# Side-chain changes in a minibinder against ketosteroid isomerase

The target was ketosteroid isomerase from Sphingomonadales.

Target sequence: MGRQDVRGIAADYAALMAAGHMDQAALKYWHEDIATFEAVPGEHAETRGRAETAAKAEWWAANHEIHGFRSEGPFVNGDSFLIVMDLDVTPNGGARTHVREIVGYKVAGGKVVEERYYY

Starting binder sequence: MPFEPGKDKTPEELAKIAIAVLEIALSGGMDKEDLLRIREHAKEMLAPYLDEDMAEELVESSYEEVKKKLSEEEAERIFNS

In silico complex, binder last:
Amino acid sequence: MGRQDVRGIAADYAALMAAGHMDQAALKYWHEDIATFEAVPGEHAETRGRAETAAKAEWWAANHEIHGFRSEGPFVNGDSFLIVMDLDVTPNGGARTHVREIVGYKVAGGKVVEERYYY
Amino acid sequence: MPFEPGKDKTPEELAKIAIAVLEIALSGGMDKEDLLRIREHAKEMLAPYLDEDMAEELVESSYEEVKKKLSEEEAERIFNS
Repeated sequence: MGRQDVRGIAADYAALMAAGHMDQAALKYWHEDIATFEAVPGEHAETRGRAETAAKAEWWAANHEIHGFRSEGPFVNGDSFLIVMDLDVTPNGGARTHVREIVGYKVAGGKVVEERYYY
Repeated sequence: MPFEPGKDKTPEELAKIAIAVLEIALSGGMDKEDLLRIREHAKEMLAPYLDEDMAEELVESSYEEVKKKLSEEEAERIFNS
């Protein structure tokens, strides 16, 4: 991969996400010190590093049932890209619902250093 | 990852989302075609909560707010090219 091929990184990342391969996208592209920011406050709302970010993903998956997932993107913007995601989910103890979120990714040194969620 | 799926959002919360997304899209020089698609996605995010005319107005007013933050030259390139 060249110095920073943001379009290539974004395309591969988005394809892995669309195929349901979030673990592979994380293994390949998350920077060791990745920072993530959720749209609402709470436990795991901000994470630093691969371990905390993986723990957030595991917590979320343990507390929701995913019935459907669709995505569109990437939408490349300099050293960043956006992916639009639609989820059909049931939170534990709650009702099945549809949610759209937009996720912004910042790339540095060929790695994703920041994920920011909008929902 | 949505932490509170199914929670109703106020128009103010939706406008905050639309503004933030448009700021990201505009700050890095995203091309016009991609900007139009992001604007359409922002309207689609609002559709479960607002009718189409209200969603269009909210996205367009948020878009104009973001345009005020751009340099005059960059705004001209993005919106009138």

Nothing was measured experimentally: all structures and binding effects were predicted by computation.

## Glu4Leu, Ala20Ser and Gly28Leu

The Glu4Leu, Ala20Ser and Gly28Leu changes were predicted to leave the binder less able to bind. Glu4, in its N-terminal loop, had touched target Val40. In helix 1, Ala20 had met target Tyr118, and the Gly28 backbone had hydrogen-bonded to target Asn77. Leucine may have crowded that close approach, but the mutant could not be placed reliably and no change was isolated. The starting design was retained.

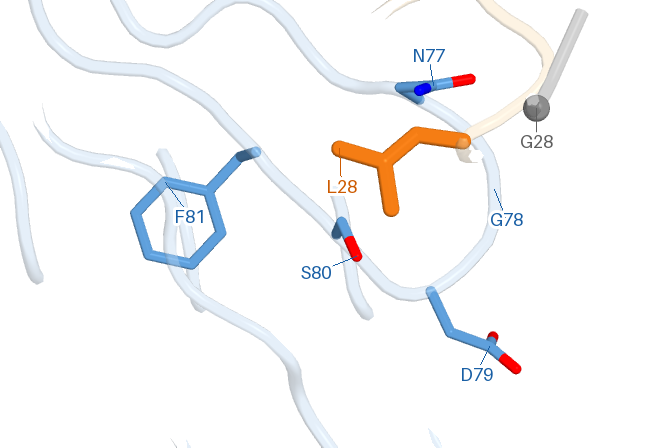
Gly28Leu overlaid on the earlier pose, with the old residue gray, the new orange and target Asn77 to Phe81 blue. The close-ups each come from a single predicted structure, whose polar contacts are dashed; the text goes by what most predictions agree on, which may be fewer bonds.

## Phe3Met, Pro5Ala and Arg37Asn

With Phe3Met, Pro5Ala and Arg37Asn installed, the design was expected to prove an inferior binder. In the loop, Phe3 had lain against a target patch including Val40, Trp59 and Trp60, and Pro5 against target His64, Val89 and Pro91. Arg37, in helix 2, had formed a salt bridge with target Glu72. No dependable complex emerged, perhaps because ring packing, loop rigidity and a charge pair were removed together.

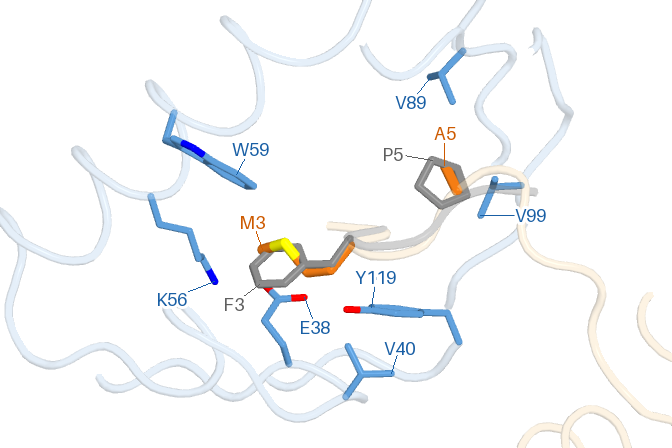
Phe3Met and Pro5Ala near target Val40, Trp59 and Val89.

## Phe3Leu and Ile24Leu

Judged against the best design so far, the Phe3Leu and Ile24Leu mutant had a far firmer predicted hold, and both changes were kept. Leu3 retained target Glu38, Val40 and His44 but left the tryptophans. Leu24, in helix 1, preserved isoleucine's contacts with target Asn77, Leu82 and Tyr118, while binder Met30 gained a backbone hydrogen bond to Asn77 and contact with Leu82. Leucine branches farther from the backbone than isoleucine, which may have let this region settle better.

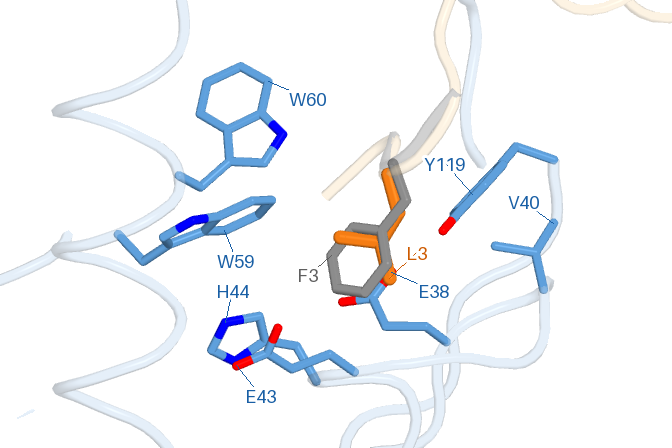
Phe3Leu among target Glu38, Val40, His44, Trp59 and Trp60.

## Gly28Ala

Gly28Ala was predicted to leave the binder far less able to bind. The glycine backbone had hydrogen-bonded to target Asn77, whereas the mutant had no trustworthy placement. Since only a methyl group was added, the end of helix 1 probably needed glycine's small size or its backbone freedom.

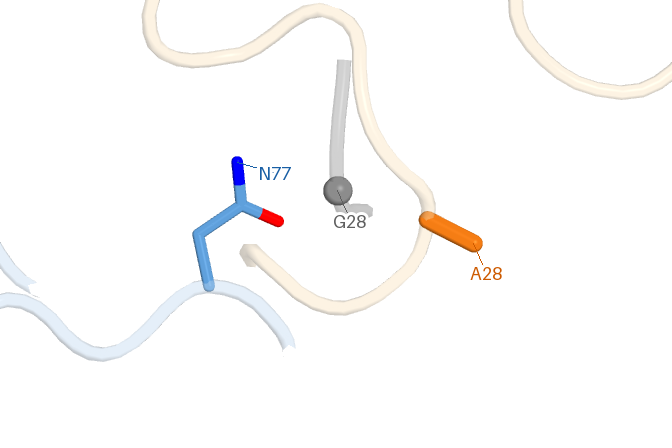
Gly28Ala beside target Asn77.

## Arg37Gln

With Arg37Gln installed, the design was expected to be a superior binder, and the change was carried forward. Glutamine gave up the salt bridge to target Glu72 but stayed against target Phe75, and binder Pro2 regained contact with target Leu87. The bridge may have been worth little, as charged groups must shed water to pair.

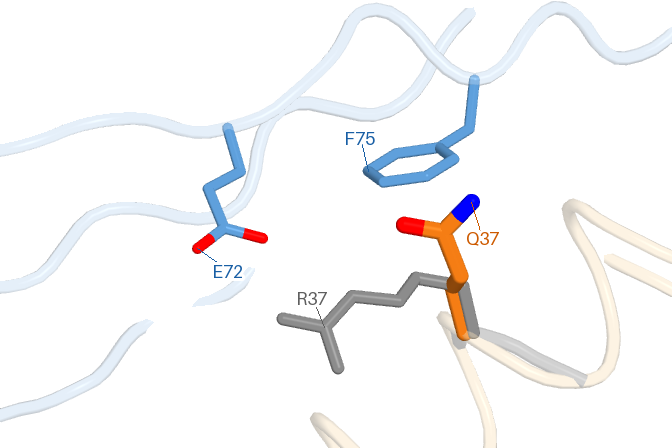
Arg37Gln beside target Glu72 and Phe75.

## Pro5Tyr, His41Val and Ala42Ile

Against the best design so far, the modelled hold of the Pro5Tyr, His41Val and Ala42Ile mutant was firmer, and all three changes were adopted. Proline had touched target Val89 and Pro91; tyrosine kept Pro91, reached target Thr97 and Val99, and hydrogen-bonded to target His64. In helix 2, Val41 lost histidine's hydrogen bonds to target Glu72 and Arg100, kept target Val84 and added Ile102, both nonpolar strand residues suited to valine. Binder position 42 made no lasting target contact before or after, and binder Lys9 lost its hydrogen bond to target Tyr119. Broader packing plausibly outweighed the lost bonds, though no single change could be credited.

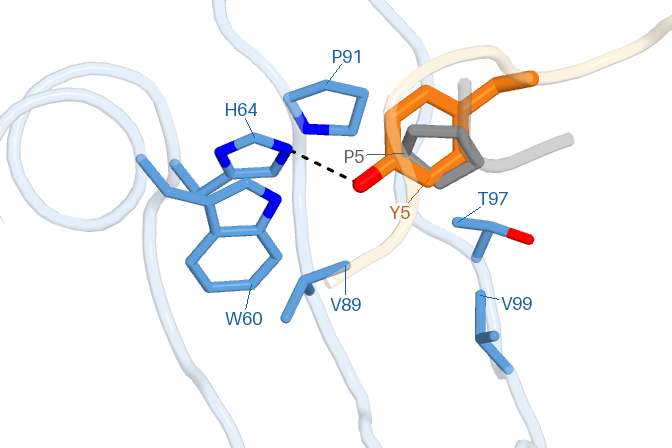
Pro5Tyr among target His64, Val89, Pro91, Thr97 and Val99.

## Ala15Ser

Ala15Ser was predicted to leave the binder about as able to bind as before. Neither residue made persistent contact with the target from this helix 1 position, which probably explained the indifference. Alanine was retained.

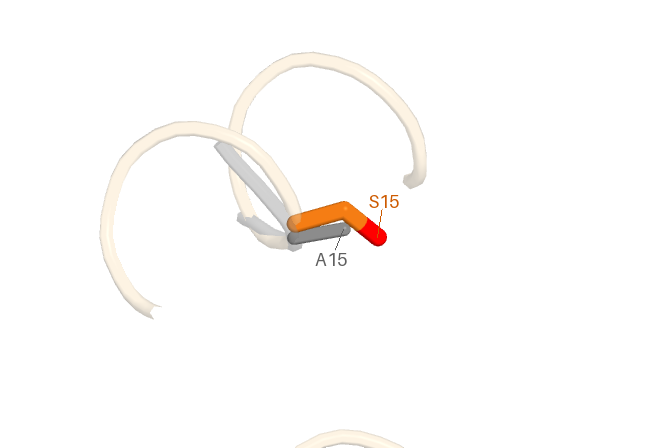
Ala15Ser, with no target residue near enough to show.

## Lys9Glu, Val21Ile and Glu44Pro

Carrying Lys9Glu, Val21Ile and Glu44Pro, the design was expected to prove a far inferior binder. Lys9 had only grazed target Tyr119, but Val21 in helix 1 had rested against target Ile102 and Tyr118, and Glu44 had formed a salt bridge with target Arg100. No reliable complex was obtained. Proline removed a charge and may have distorted helix 2, although the other changes could also have contributed.

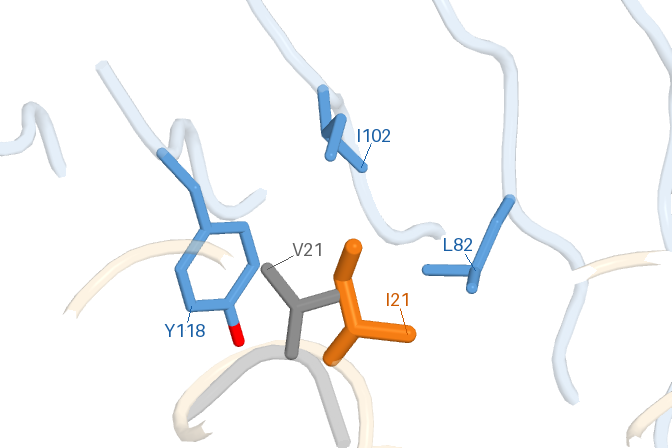
Val21Ile near target Leu82, Ile102 and Tyr118.

## Glu4Asp and Leu24Ile

Compared with the best design so far, the Glu4Asp and Leu24Ile mutant had a far looser predicted hold. Both positions kept their partners, but their neighbours shifted. Binder Leu3 lost target Val40, and binder Met30 lost target Leu82. Binder Gly28, by then hydrogen-bonded to the backbone of target Gly78, switched back to Asn77. This supported a preference for leucine at position 24, though that position was never changed alone.

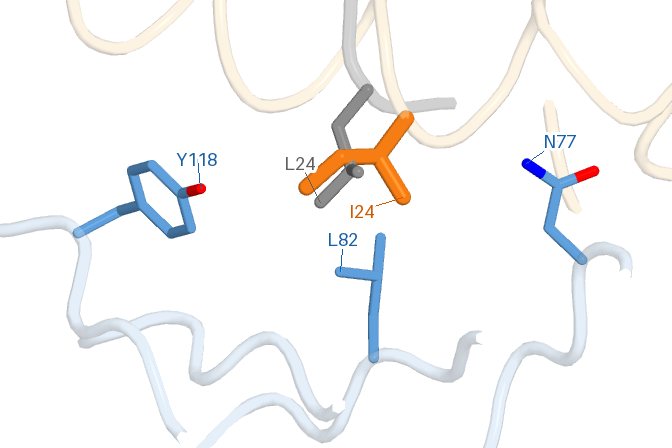
Leu24Ile against target Asn77, Leu82 and Tyr118.

## Met1Pro, Leu3His and Ile17Leu

Met1Pro, Leu3His and Ile17Leu were predicted to leave the binder better able to bind, and all were kept. Pro1 retained target Trp60 and Tyr117 but lost methionine's other contacts, including backbone hydrogen bonds to target Glu38, Glu101 and Tyr119. His3 kept only target Trp59. In helix 1, Leu17 added target Tyr118 to the existing Tyr119 contact, and binder Met45 reached target Glu101. Better helix packing or a stiffer terminus may have compensated for the losses, but the contacts did not clearly explain the gain.

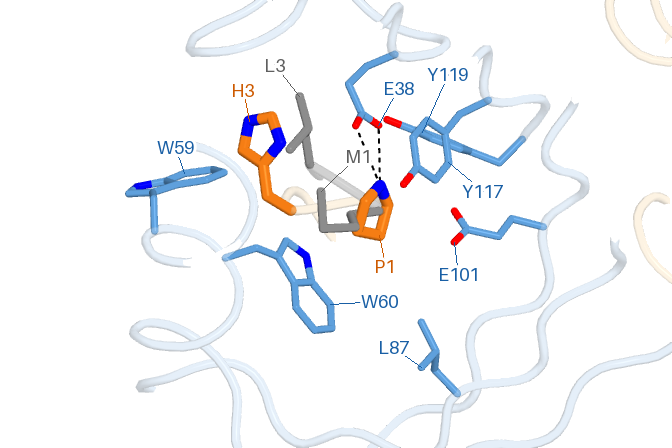
Met1Pro and Leu3His near target Glu38, Trp59, Trp60 and Tyr117.

## Gly28Thr

With Gly28Thr installed, the design was expected to be an inferior binder. Threonine touched and hydrogen-bonded to target Asn77, but the backbone bond to target Gly78 disappeared, as did the one from binder Leu24 to Asn77. The new bond apparently did not repay the disturbed backbone pairing.

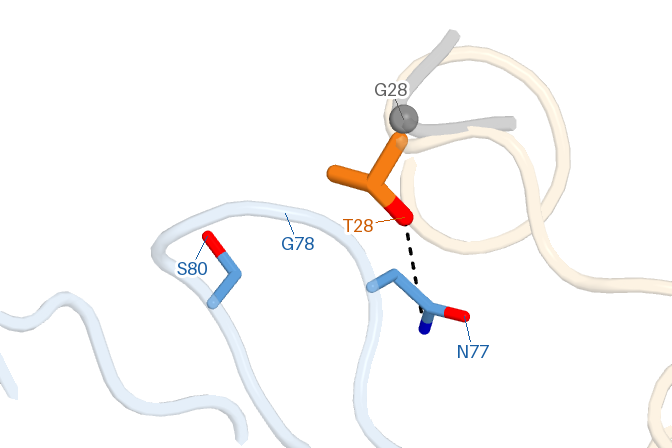
Gly28Thr beside target Asn77, Gly78 and Ser80.

## Pro2Val, Ile38Ser and Glu44Asp

Relative to the best design so far, the computed hold of the Pro2Val, Ile38Ser and Glu44Asp mutant was much looser. Pro2 had contacted target Trp60, Val99 and Tyr119. In helix 2, Ile38 had covered target Phe75 and Leu82, and Glu44 had paired with target Arg100. The mutant's position was uncertain, leaving a floppier loop, lost hydrophobic cover and a shorter acid as possible causes.

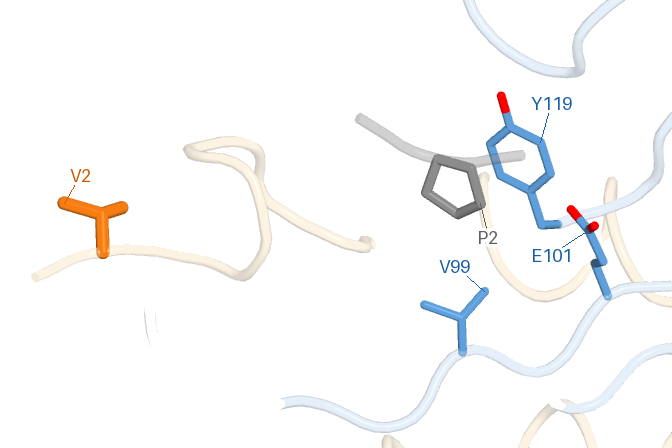
Pro2Val overlaid on the earlier pose, near target Val99, Glu101 and Tyr119.

## Val21Ala and Gly28Leu

Val21Ala and Gly28Leu were predicted to leave the binder much less able to bind. Ala21 scarcely reached target Ile102 and Tyr118. Leu28 met target Ser80, Phe81 and Leu82 and bonded to Asn77 instead of Gly78, while binder Leu24 and Met30 lost their backbone bonds to Asn77. One site seemed underfilled and the other overfilled.

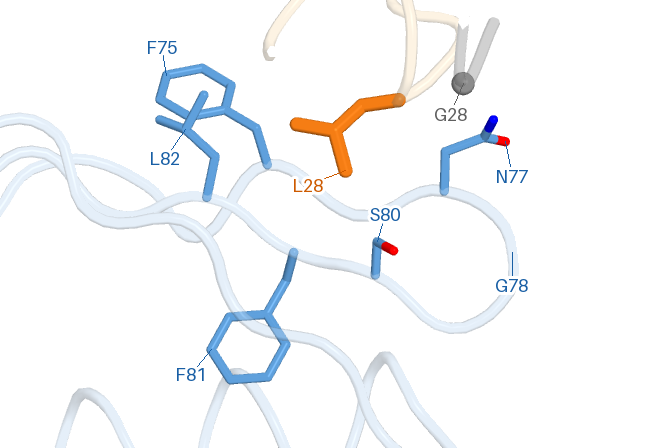
Gly28Leu among target Asn77, Gly78, Ser80, Phe81 and Leu82.

## Gly28Ala in the updated binder

With Gly28Ala installed in the updated sequence, the design was again expected to prove far inferior. Glycine had paired with the backbone of target Gly78, and the mutant found no convincing placement. The need for glycine had evidently survived the intervening changes.

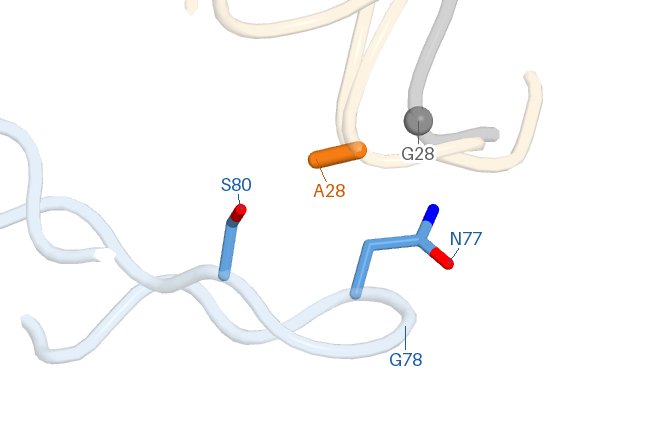
Gly28Ala near target Asn77, Gly78 and Ser80.

## Ala25Asn

Judged against the best design so far, the predicted hold of Ala25Asn was far looser. Both residues merely brushed target Asn77 from helix 1, yet binder Gly28 lost its bond to target Gly78, and binder Met45 lost target Arg100. The larger side chain may have shifted the seating of the helices.

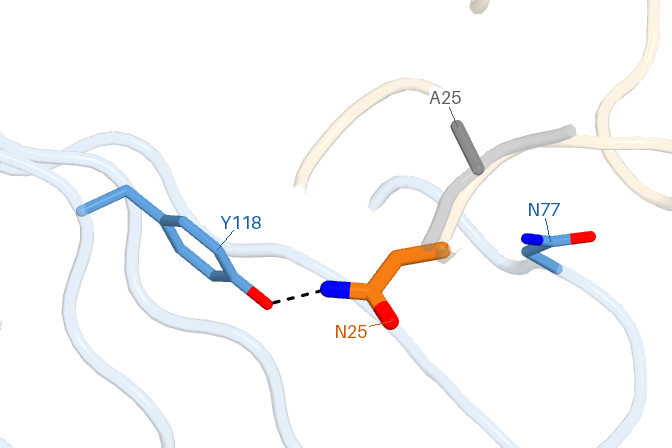
Ala25Asn near target Asn77 and Tyr118, with the old binder overlaid on the new pose.

## Lys9Phe, Leu17Thr and Met30Arg

Lys9Phe, Leu17Thr and Met30Arg were predicted to leave the binder far less able to bind. Lys9 had been peripheral, but Leu17 had covered target Tyr118 and Tyr119, and Met30, between the helices, had lain against target Phe75, Asn77 and Leu82. No credible complex resulted, possibly because polar and charged replacements suited these largely nonpolar surfaces poorly.

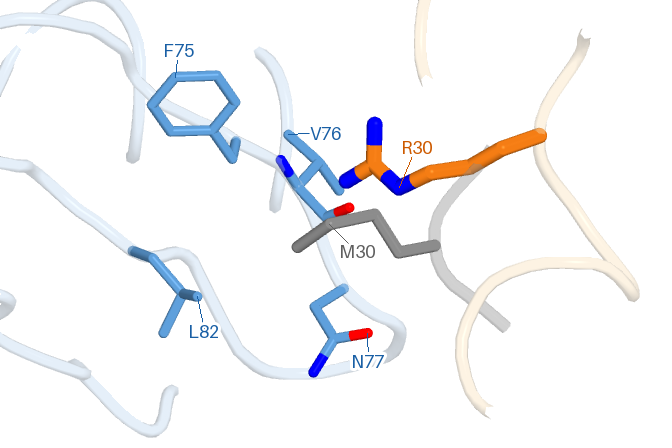
Met30Arg overlaid on the earlier pose, near target Phe75, Asn77 and Leu82.

## Ile38Leu

With Ile38Leu in place, the design was expected to be an inferior binder. Isoleucine had spanned target Phe75 and Leu82, whereas leucine reached only Leu82. As the two are isomers, shape probably made the difference.

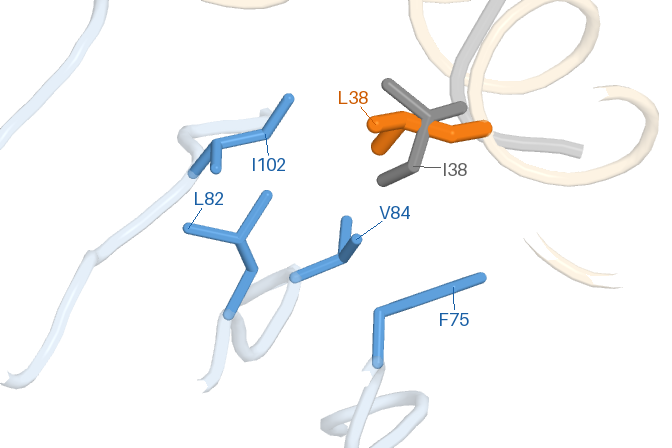
Ile38Leu near target Phe75, Leu82, Val84 and Ile102.

## Tyr5Phe and Ala25Phe

Beside the best design so far, the Tyr5Phe and Ala25Phe mutant had a much looser modelled hold. Phe5 preserved the ring packing but, lacking a hydroxyl, lost the hydrogen bond to target His64. Phe25 engaged target Asn77 and Leu82, while the bond between binder Gly28 and target Gly78 vanished. Either loss could have outweighed the added contacts.

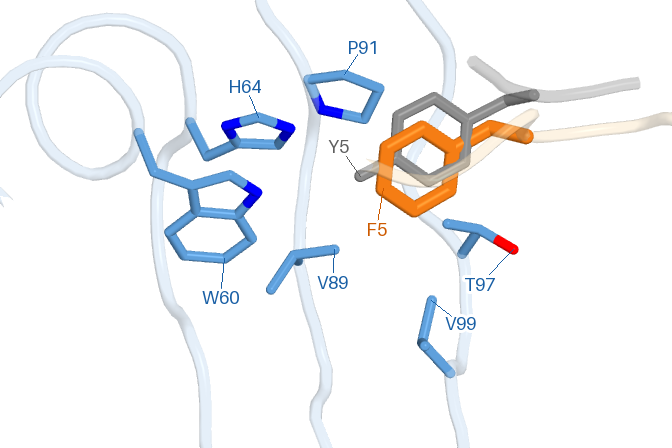
Tyr5Phe among target His64, Pro91, Thr97 and Val99.

## Tyr5Met, Leu17Trp and Gly28Tyr

Tyr5Met, Leu17Trp and Gly28Tyr were predicted to leave the binder far less able to bind. Met5 left the target's His64 site, while Trp17 kept leucine's partners. Tyr28 reached target Ser80, Phe81 and Gly104 to Lys106 but lost Gly78. Binder Leu24 and Met30 also lost their bonds to target Asn77, and binder Ile38 lost target Leu82, suggesting that added bulk had displaced the helices.

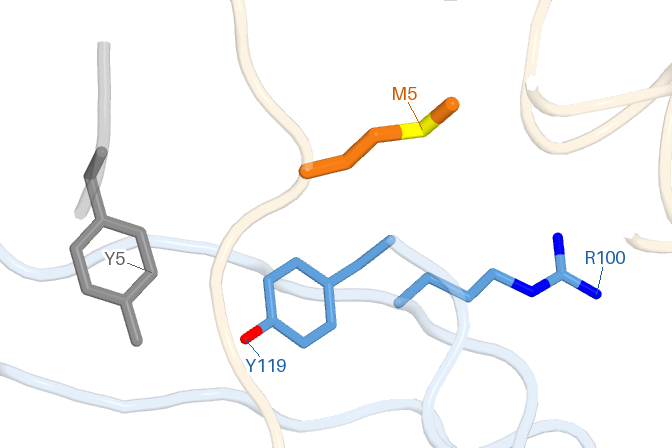
Tyr5Met near target Arg100 and Tyr119, with the old binder overlaid on the new pose.

## The final design

The best design overall combined Met1Pro, Phe3His, Pro5Tyr, Ile17Leu, Ile24Leu, Arg37Gln, His41Val and Ala42Ile. It was predicted to bind far better than the starting design, with a confidently modelled interface.

Final sequence: PPHEYGKDKTPEELAKLAIAVLELALSGGMDKEDLLQIREVIKEMLAPYLDEDMAEELVESSYEEVKKKLSEEEAERIFNS

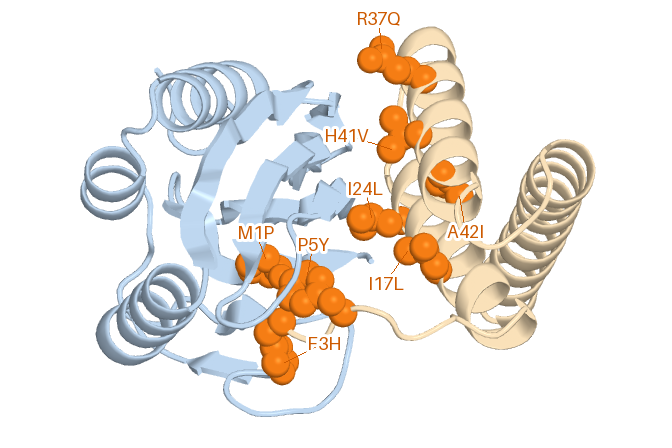
The final complex, with the target pale blue, the binder pale orange and side chains differing from the start as orange spheres.

The predictions favored closely fitted nonpolar side chains over the target's strands. Binder Leu17, Ala20, Val21 and Leu24 gathered around target Tyr118; binder Met30 and Ile38 covered target Phe75 and Leu82; and binder Val41 and Met45 met target Ile102. Binder Glu44 kept its salt bridge to target Arg100, whereas neutral glutamine was preferred to arginine at position 37. In the binder's N-terminal loop, Pro1, Pro2 and His3 lay along target Trp59 and Trp60, and Tyr5 offered target His64 both a ring and a hydroxyl, although these positions were only tested in combinations.

Most clearly, the predictions favored glycine at binder position 28 and a small alanine at 25, preserving backbone hydrogen bonds with target Asn77 and Gly78. They disfavored larger residues there even when new contacts formed, leucine at position 38, and combinations that shrank or added polarity to the binder's hydrophobic residues at 17, 21, 30 and 38.